The target was a protein annotated as a peroxiredoxin from a Verrucomicrobiales bacterium, possibly a single domain of it. The binding site lay mostly on helices, with a few loop residues, and mixed charged side chains with nonpolar ones. The binder was a nanobody of 114 residues.

Target sequence: MAEPEVKNRKPRLLILIDSDPRTSPRPAEALRVAGGIGVWEQVQVSVVLRHAASWAYSANAEGLKGGRMFRQFIGMVRESGGEVYVQASEETMQVIDAETLMQRNLKDSRLAELAAGADYLMRF

Starting nanobody: QVQLVESGGGLVQAEGSLRLSCLVSGDVFDYAVLGWYRQAPGKQREFVARILGDGNTKYADSVRGRFTISKDNSKKTLYLQMGSLQPEDTAVYYCRLLSFDDYWGQGTQVTVSS

Predicted starting complex, target first:
């Protein structure tokens, strides 16, 4: 096997969040971890809030487990050059801002591409 | 919806001080990531400082020790106290709010004369 050329890029971390922030604290905990890792600036962080987890982007996030802290955690990921995507459900499409859906709602094929490019994967 | 309005810029002598303000409309101030960026003529916009909802701060190396970022949640206002100003600090200064979305102010000019 030939030695590959050394590449000097940041490792890529993909964080998948499936849990429902209306009933579980795990989505907020996951985003806090994602934001904290991103601030370290040694890892490129991408987050995908799948289905019920996409409630984290709702306009009335205060009623979720995590409350308004979702806004800060998402902002921290972006400040560090990462992104927080969604795979919205029919229900969450009604409560997520249209601009967020246009920019950040992923089809399965796009998620598969992110996963294929990731060096590490975490699930919550 | 969310609007950011900078003020406090102007002309100042080298070694002088200025305080920039950024008034934020909208209901997201307390929990957003808030920051200051600047752009000198012919250069790319660069990071200056940011503050988290819990008060944690980060500064660019070029301004550390001279600039202080702060906020007042009751007034929904972000501040940048700039001290020991030098001509190379001359730029348009922008405030930024990062939350679910990414918002920028219109900018305020700071000019430092020698």
């Amino acid at each position: 096997m030939a030695e590959p050329e050394v590449k000097n890029r940041k490792p890529r971390l993909l964080i998948l969040i499936d849990s429902d922030p209306r009933t579980s604290p795990r989505p907020a905990e996951a985003l806090r971890v994602a934001g904290g890792i991103g601030v370290w600036e040694q890892v490129q962080v991408s987050v995908v809030l799948r289905h019920a987890a996409s409630w984290a982007y709702s306009a009335n996030a205060e009623g979720l487990k995590g409350g308004r802290m979702f806004r800060q955690f998402i902002g921290m990921v972006r400040e560090s050059g990462g992104e927080v995507y969604v795979q919205a459900s029919e229900e969450t499409m009604q409560v997520i801002d249209a601009e967020t859906l246009m920019q950040r709602n992923l089809k399965d094929s796009r998620l598969a591409e992110l996963a294929a490019g990731a060096d590490y994967l975490m699930r919550f | 919806q969310v609007q950011l309005v900078e003020s406090g810029g102007g002309l100042v002598q080298a070694e002088g001080s200025l305080r920039l303000s950024c008034l934020v409309s909208g209901d997201v101030f307390d929990y957003a990531v808030l920051g200051w960026y600047r752009q000198a003529p012919g250069k790319q916009r660069e990071f200056v400082a940011r503050i988290l909802g819990d008060g944690n701060t980060k500064y660019a190396d070029s301004v550390r020790g001279r600039f202080t970022i702060s906020k007042d949640n009751s007034k929904k206002t972000l501040y940048l106290q700039m001290g020991s100003l030098q001509p190379e600090d001359t730029a348009v200064y922008y405030c930024r709010l990062l939350s679910f979305d990414d918002y920028w102010g219109q900018g305020t000019q700071v000019t430092v004369s020698s």

All structures and effects on binding came from computed models of the complex, not from measurement. Each trial was compared with the reference, the best design up to that point. Residues are numbered sequentially along each chain, not by an antibody scheme.

## Trial 1: Positions 27 and 100

Glutamine in place of the binder's Asp27, with aspartate in place of Phe100, was computed to be strongly unfavorable. Asp27, in CDR1, had formed a salt bridge with target Arg68. Phe100, in CDR3, had rested against target Tyr57, Phe70, Arg71 and Ile74. The variant could not be placed reliably. A carboxylate would probably suit that largely nonpolar patch poorly, although the lost salt bridge may also have mattered.

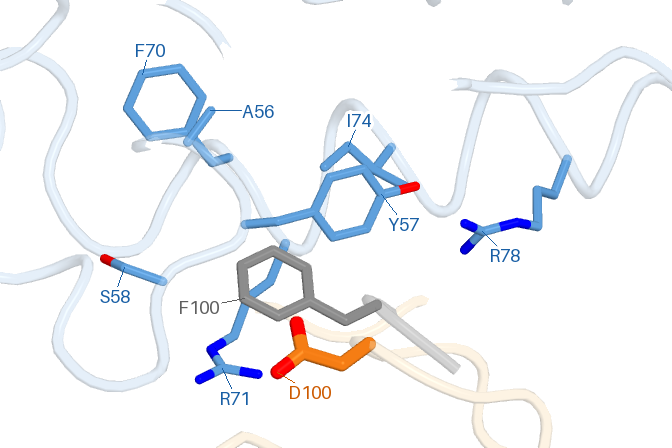
Aspartate in place of Phe100, overlaid on the reference pose near target Tyr57, Phe70, Arg71 and Ile74, with the old side chain gray, the new one orange and target residues blue. Only one of the repeated predictions is pictured each time, with dashes for its possible hydrogen bonds; the description keeps to bonds found in a majority of the models.

## Trial 2: Position 50

Serine in place of Arg50 in CDR2 was computed to be about neutral. A salt bridge with target Glu79 became a hydrogen bond. The binder's Lys58 switched from target Glu41 to Glu79, perhaps supplying the missing charge. The reference was kept.

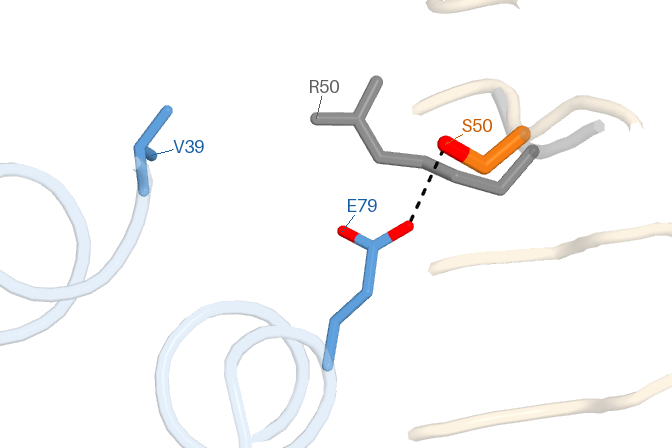
Serine in place of Arg50, with target Val39 and Glu79.

## Trial 3: Positions 98 and 100

Tyrosine in place of Leu98 and tryptophan in place of Phe100 were together computed to be unfavorable. Tyr98 still met target Gly75 and Glu79, but Trp100 lost contact with target Phe70, and two binder backbone hydrogen bonds to target Gln72 disappeared. The larger rings may have shifted the loops.

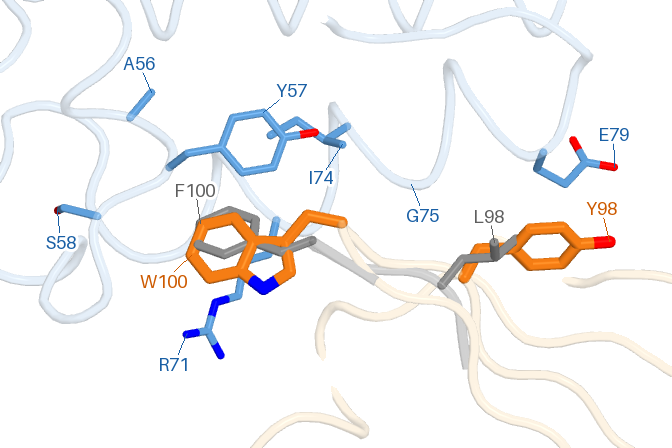
Tyrosine in place of Leu98 and tryptophan in place of Phe100, with target Tyr57, Arg71, Ile74, Gly75 and Glu79.

## Trial 4: Position 101

With glutamine in place of Asp101 in CDR3, the change was computed to be favorable. The aspartate had paired with target Arg104 but also lay near the negative charge of target Asp97. Glutamine hydrogen-bonded to target Asp97, Thr100 and Arg104 and lay against Glu99. A neutral amide both donates and accepts hydrogen bonds, which probably suited these mixed charges. This variant became the reference.

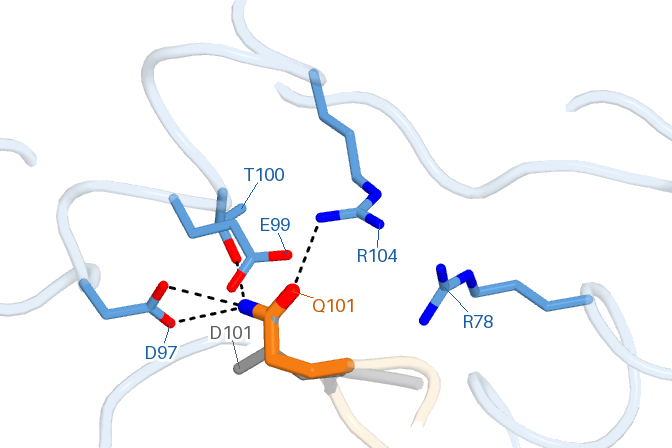
Glutamine in place of Asp101, with target Asp97, Glu99, Thr100 and Arg104.

## Trial 5: Positions 32 and 98

The pairing of glycine in place of Ala32 with valine in place of Leu98 was computed to be favorable. Ala32 had made no steady contact, and glycine only grazed target Gln72. Valine retained leucine's contacts with target Gly75, Arg78 and Glu79. Elsewhere, binder Asp102 gained a salt bridge with target Arg78, and the Phe100 backbone bonded to target Arg104. Smaller residues may have let the loops settle differently, though neither could be credited alone. Both were carried forward.

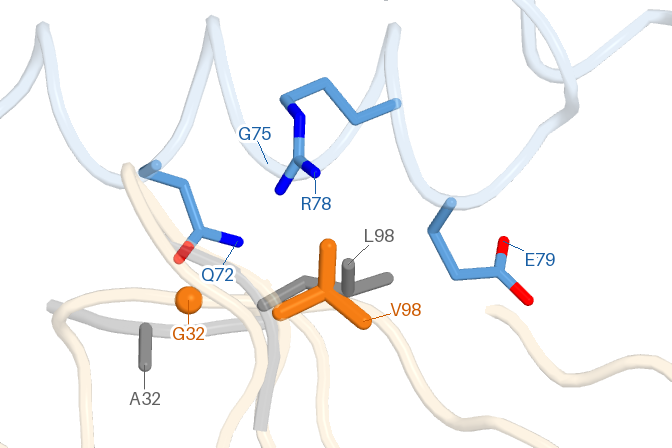
Glycine in place of Ala32 and valine in place of Leu98, with target Gln72, Gly75, Arg78 and Glu79.

## Trial 6: Position 53

Glutamate in place of Gly53 in CDR2 made little computed difference. It added contact with target Gln72, and binder Asp30 gained a salt bridge with target Arg68. The extra contacts brought no evident benefit, and glycine stayed.

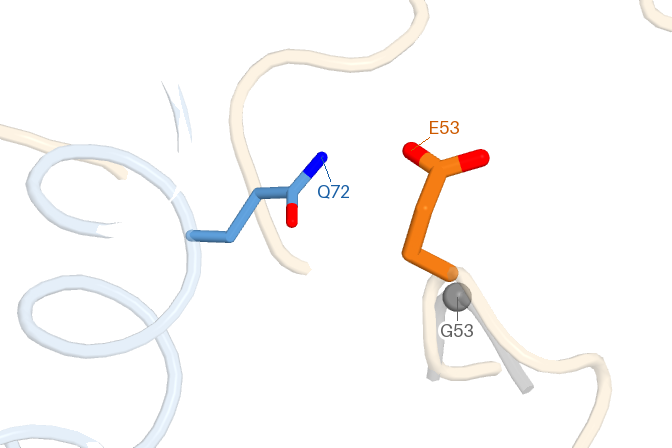
Glutamate in place of Gly53, with target Gln72.

## Trial 7: Positions 98 and 101

Leucine in place of Val98 and aspartate in place of Gln101, both starting residues, were computed to be strongly unfavorable. Leucine touched the same target residues as valine. Aspartate regained the salt bridge with target Arg104, but lost glutamine's hydrogen bonds to target Asp97 and Thr100 and sat near the acidic Glu99. Binder Asp102 also lost its bridge to target Arg78. Charge repulsion was a plausible contributor, consistent with trial 4.

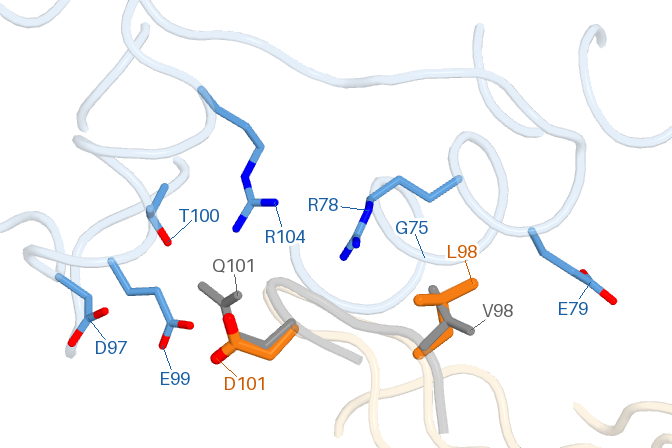
Leucine in place of Val98 and aspartate in place of Gln101, with target Gly75, Arg78, Asp97, Glu99 and Arg104.

## Trial 8: Positions 32 and 100

Serine in place of Gly32, combined with tyrosine in place of Phe100, was computed to be unfavorable. Serine made no steady contact. Tyrosine kept target Tyr57 and Arg71 but lost Phe70 and Ile74, suggesting that the added hydroxyl hindered the ring's fit. Serine's share of the effect was unresolved.

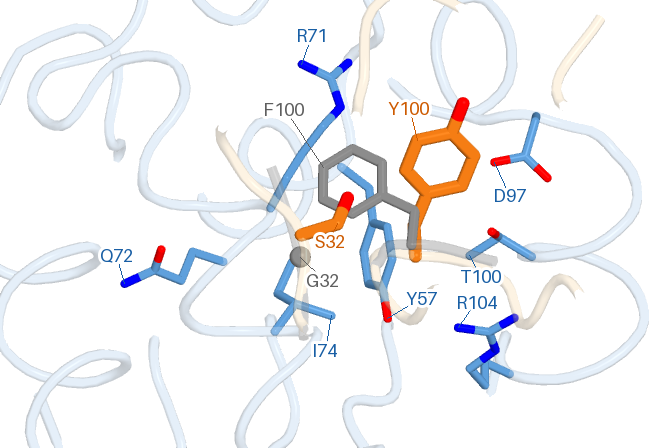
Serine in place of Gly32 and tyrosine in place of Phe100, with target Tyr57, Arg71, Gln72 and Ile74.

## Trial 9: Position 33

For isoleucine in place of Val33 in CDR1, the computed effect was negligible. Isoleucine kept the contacts with target Met76 and Glu79 and reached Gly75, which binder Val98 no longer touched. The extra carbon seemed merely to redistribute packing, and valine was retained.

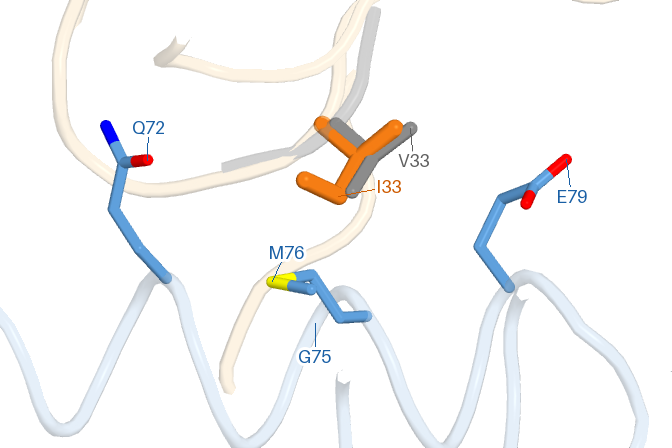
Isoleucine in place of Val33, with target Gly75, Met76 and Glu79.

## Trial 10: Position 102

Threonine in place of Asp102 in CDR3 was computed to be unfavorable. The salt bridge with target Arg78 gave way to a hydrogen bond, probably a weaker link. Here, unlike at neighboring position 101, a negative charge appeared useful.

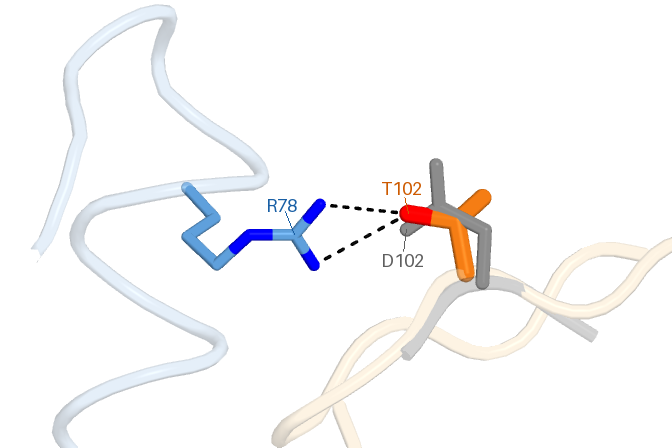
Threonine in place of Asp102, with target Arg78.

## Trial 11: Position 58

Putting methionine in place of Lys58 in CDR2 was computed to be strongly unfavorable. Lysine had formed a salt bridge with target Glu41, whereas methionine lay against target Val39. The Phe100 backbone bond to target Arg104 also vanished. Nonpolar contact apparently could not replace a positive charge near the target's glutamates.

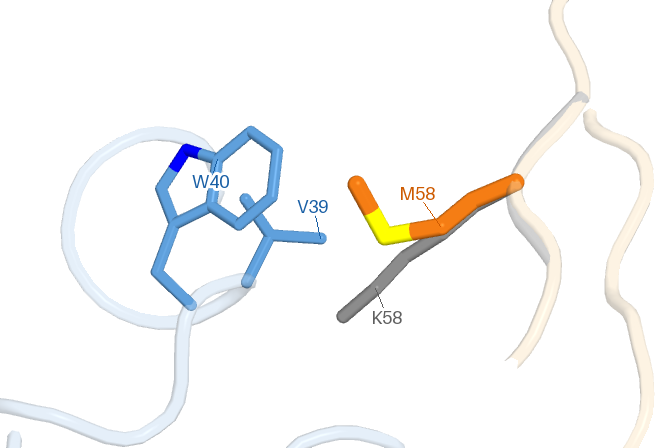
Methionine in place of Lys58, with target Val39 and Trp40 and the earlier binder overlaid on the new pose.

## Trial 12: Position 50

Histidine in place of Arg50 was computed to be unfavorable. Mostly uncharged at neutral pH, it offered target Glu79 a hydrogen bond instead of a salt bridge. Serine had done likewise without penalty in an earlier reference, but this time binder Lys58 did not pair with Glu79, which may explain the difference.

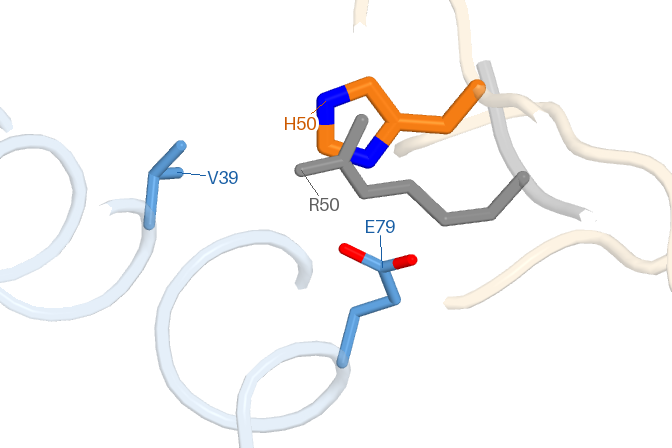
Histidine in place of Arg50, with target Val39 and Glu79.

## Trial 13: Positions 33 and 99

Together, threonine in place of Val33 and arginine in place of Ser99 were computed to be strongly unfavorable. Val33 had packed against target Met76 and Glu79, while the Ser99 backbone had bonded to target Arg78. No dependable pose emerged, so contacts could not show which substitution was responsible.

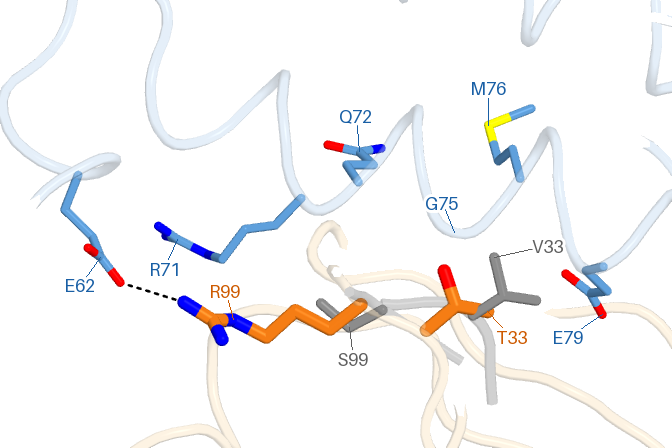
Threonine in place of Val33 and arginine in place of Ser99, with target Arg71, Gly75, Met76 and Glu79.

## Trial 14: Positions 31 and 32

Glutamate in place of Tyr31, with threonine in place of Gly32, was computed to be unfavorable. Glutamate gained a salt bridge with target Arg68 but gave up tyrosine's packing against target Arg71, which threonine only brushed. Binder Val98 also lost contact with target Arg78. Either the missing ring or added bulk at position 32 could have outweighed the new bridge.

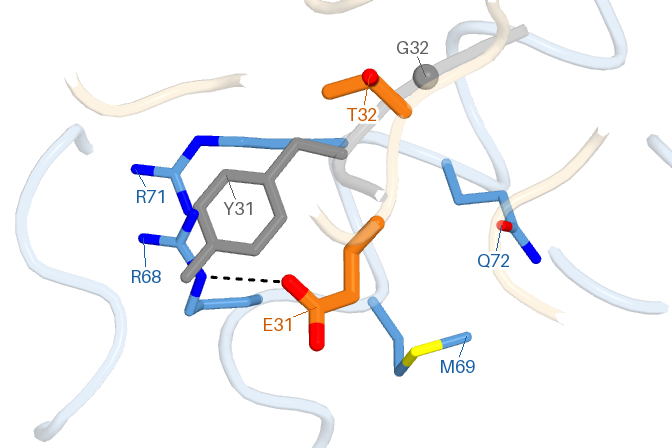
Glutamate in place of Tyr31 and threonine in place of Gly32, with target Arg68, Met69, Arg71 and Gln72.

## Trial 15: Positions 33 and 98

Lysine in place of Val33 and isoleucine in place of Val98 were computed to be strongly unfavorable. Both valines had rested on the target helix bearing Gly75, Met76 and Glu79, and the variant had no reliable placement. Burying lysine's charge there was a possible cause, but the two substitutions were not separated.

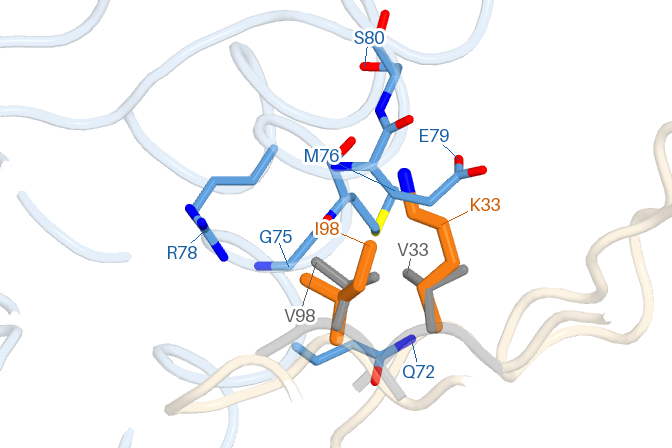
Lysine in place of Val33 and isoleucine in place of Val98, overlaid on the reference pose near target Gly75, Met76, Arg78 and Glu79.

## Trial 16: Position 33

On its own, threonine in place of Val33 was computed to be strongly unfavorable. It kept target Glu79 but lost Met76, and the Phe100 backbone released target Arg104. Threonine resembles valine in shape, and isoleucine had been tolerated, so polarity was the likely problem. This substitution alone could have accounted for trial 13.

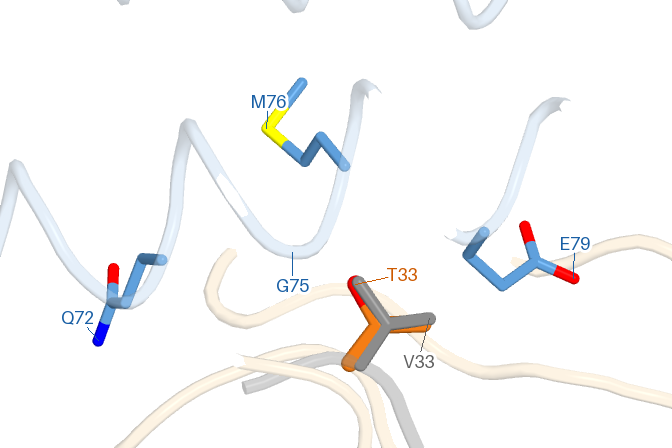
Threonine in place of Val33, with target Gly75, Met76 and Glu79.

## Trial 17: Position 28

Serine in place of Val28 in CDR1 was computed to be favorable. Neither residue made steady contact with the target, so contacts did not explain the gain. This variant became the reference.

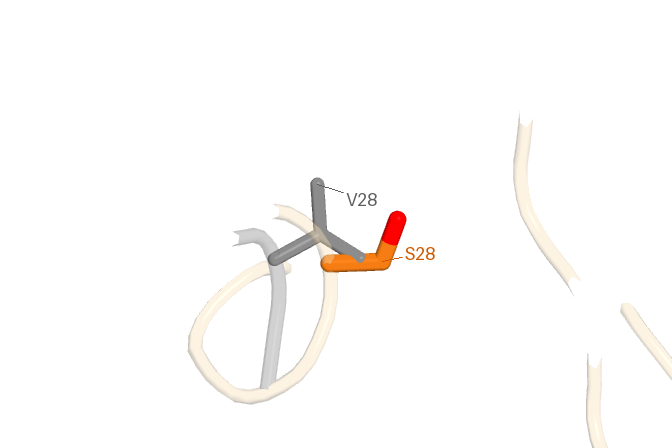
Serine in place of Val28, with no target residue near enough to be drawn.

## The resulting design

The best design was that of trial 17, carrying Ser28, Gly32, Val98 and Gln101. Its interface was modelled with confidence, and its predicted binding was far more favorable than that of the starting nanobody.

Final sequence: QVQLVESGGGLVQAEGSLRLSCLVSGDSFDYGVLGWYRQAPGKQREFVARILGDGNTKYADSVRGRFTISKDNSKKTLYLQMGSLQPEDTAVYYCRLVSFQDYWGQGTQVTVSS

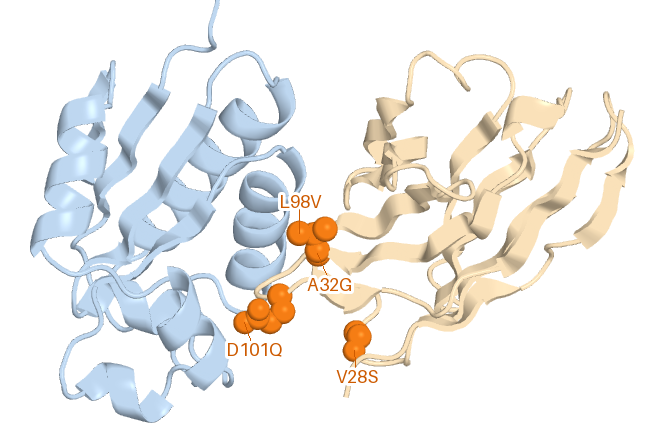
The final complex, with the target pale blue, the binder pale orange and side chains differing from the start as orange spheres.

The predictions favored a nonpolar center: binder Val33 or Ile33 against target Met76, a compact Val98 over target Gly75, and Phe100 against target Tyr57, Arg71 and Ile74. Around it, they favored complementary charges, with binder Lys58 at target Glu41, Arg50 at target Glu79 and Asp102 at target Arg78. Position 101, among the target's mixed charges, was best served by a neutral amide. In CDR1, the favored design also had Ser28, Gly32, and Tyr31 against target Arg71.

The changes to avoid were polarity at position 33, a negative charge at 101, and loss of charge at 58 or 102. Replacing Phe100 also looked risky, although it was tested only alongside other substitutions.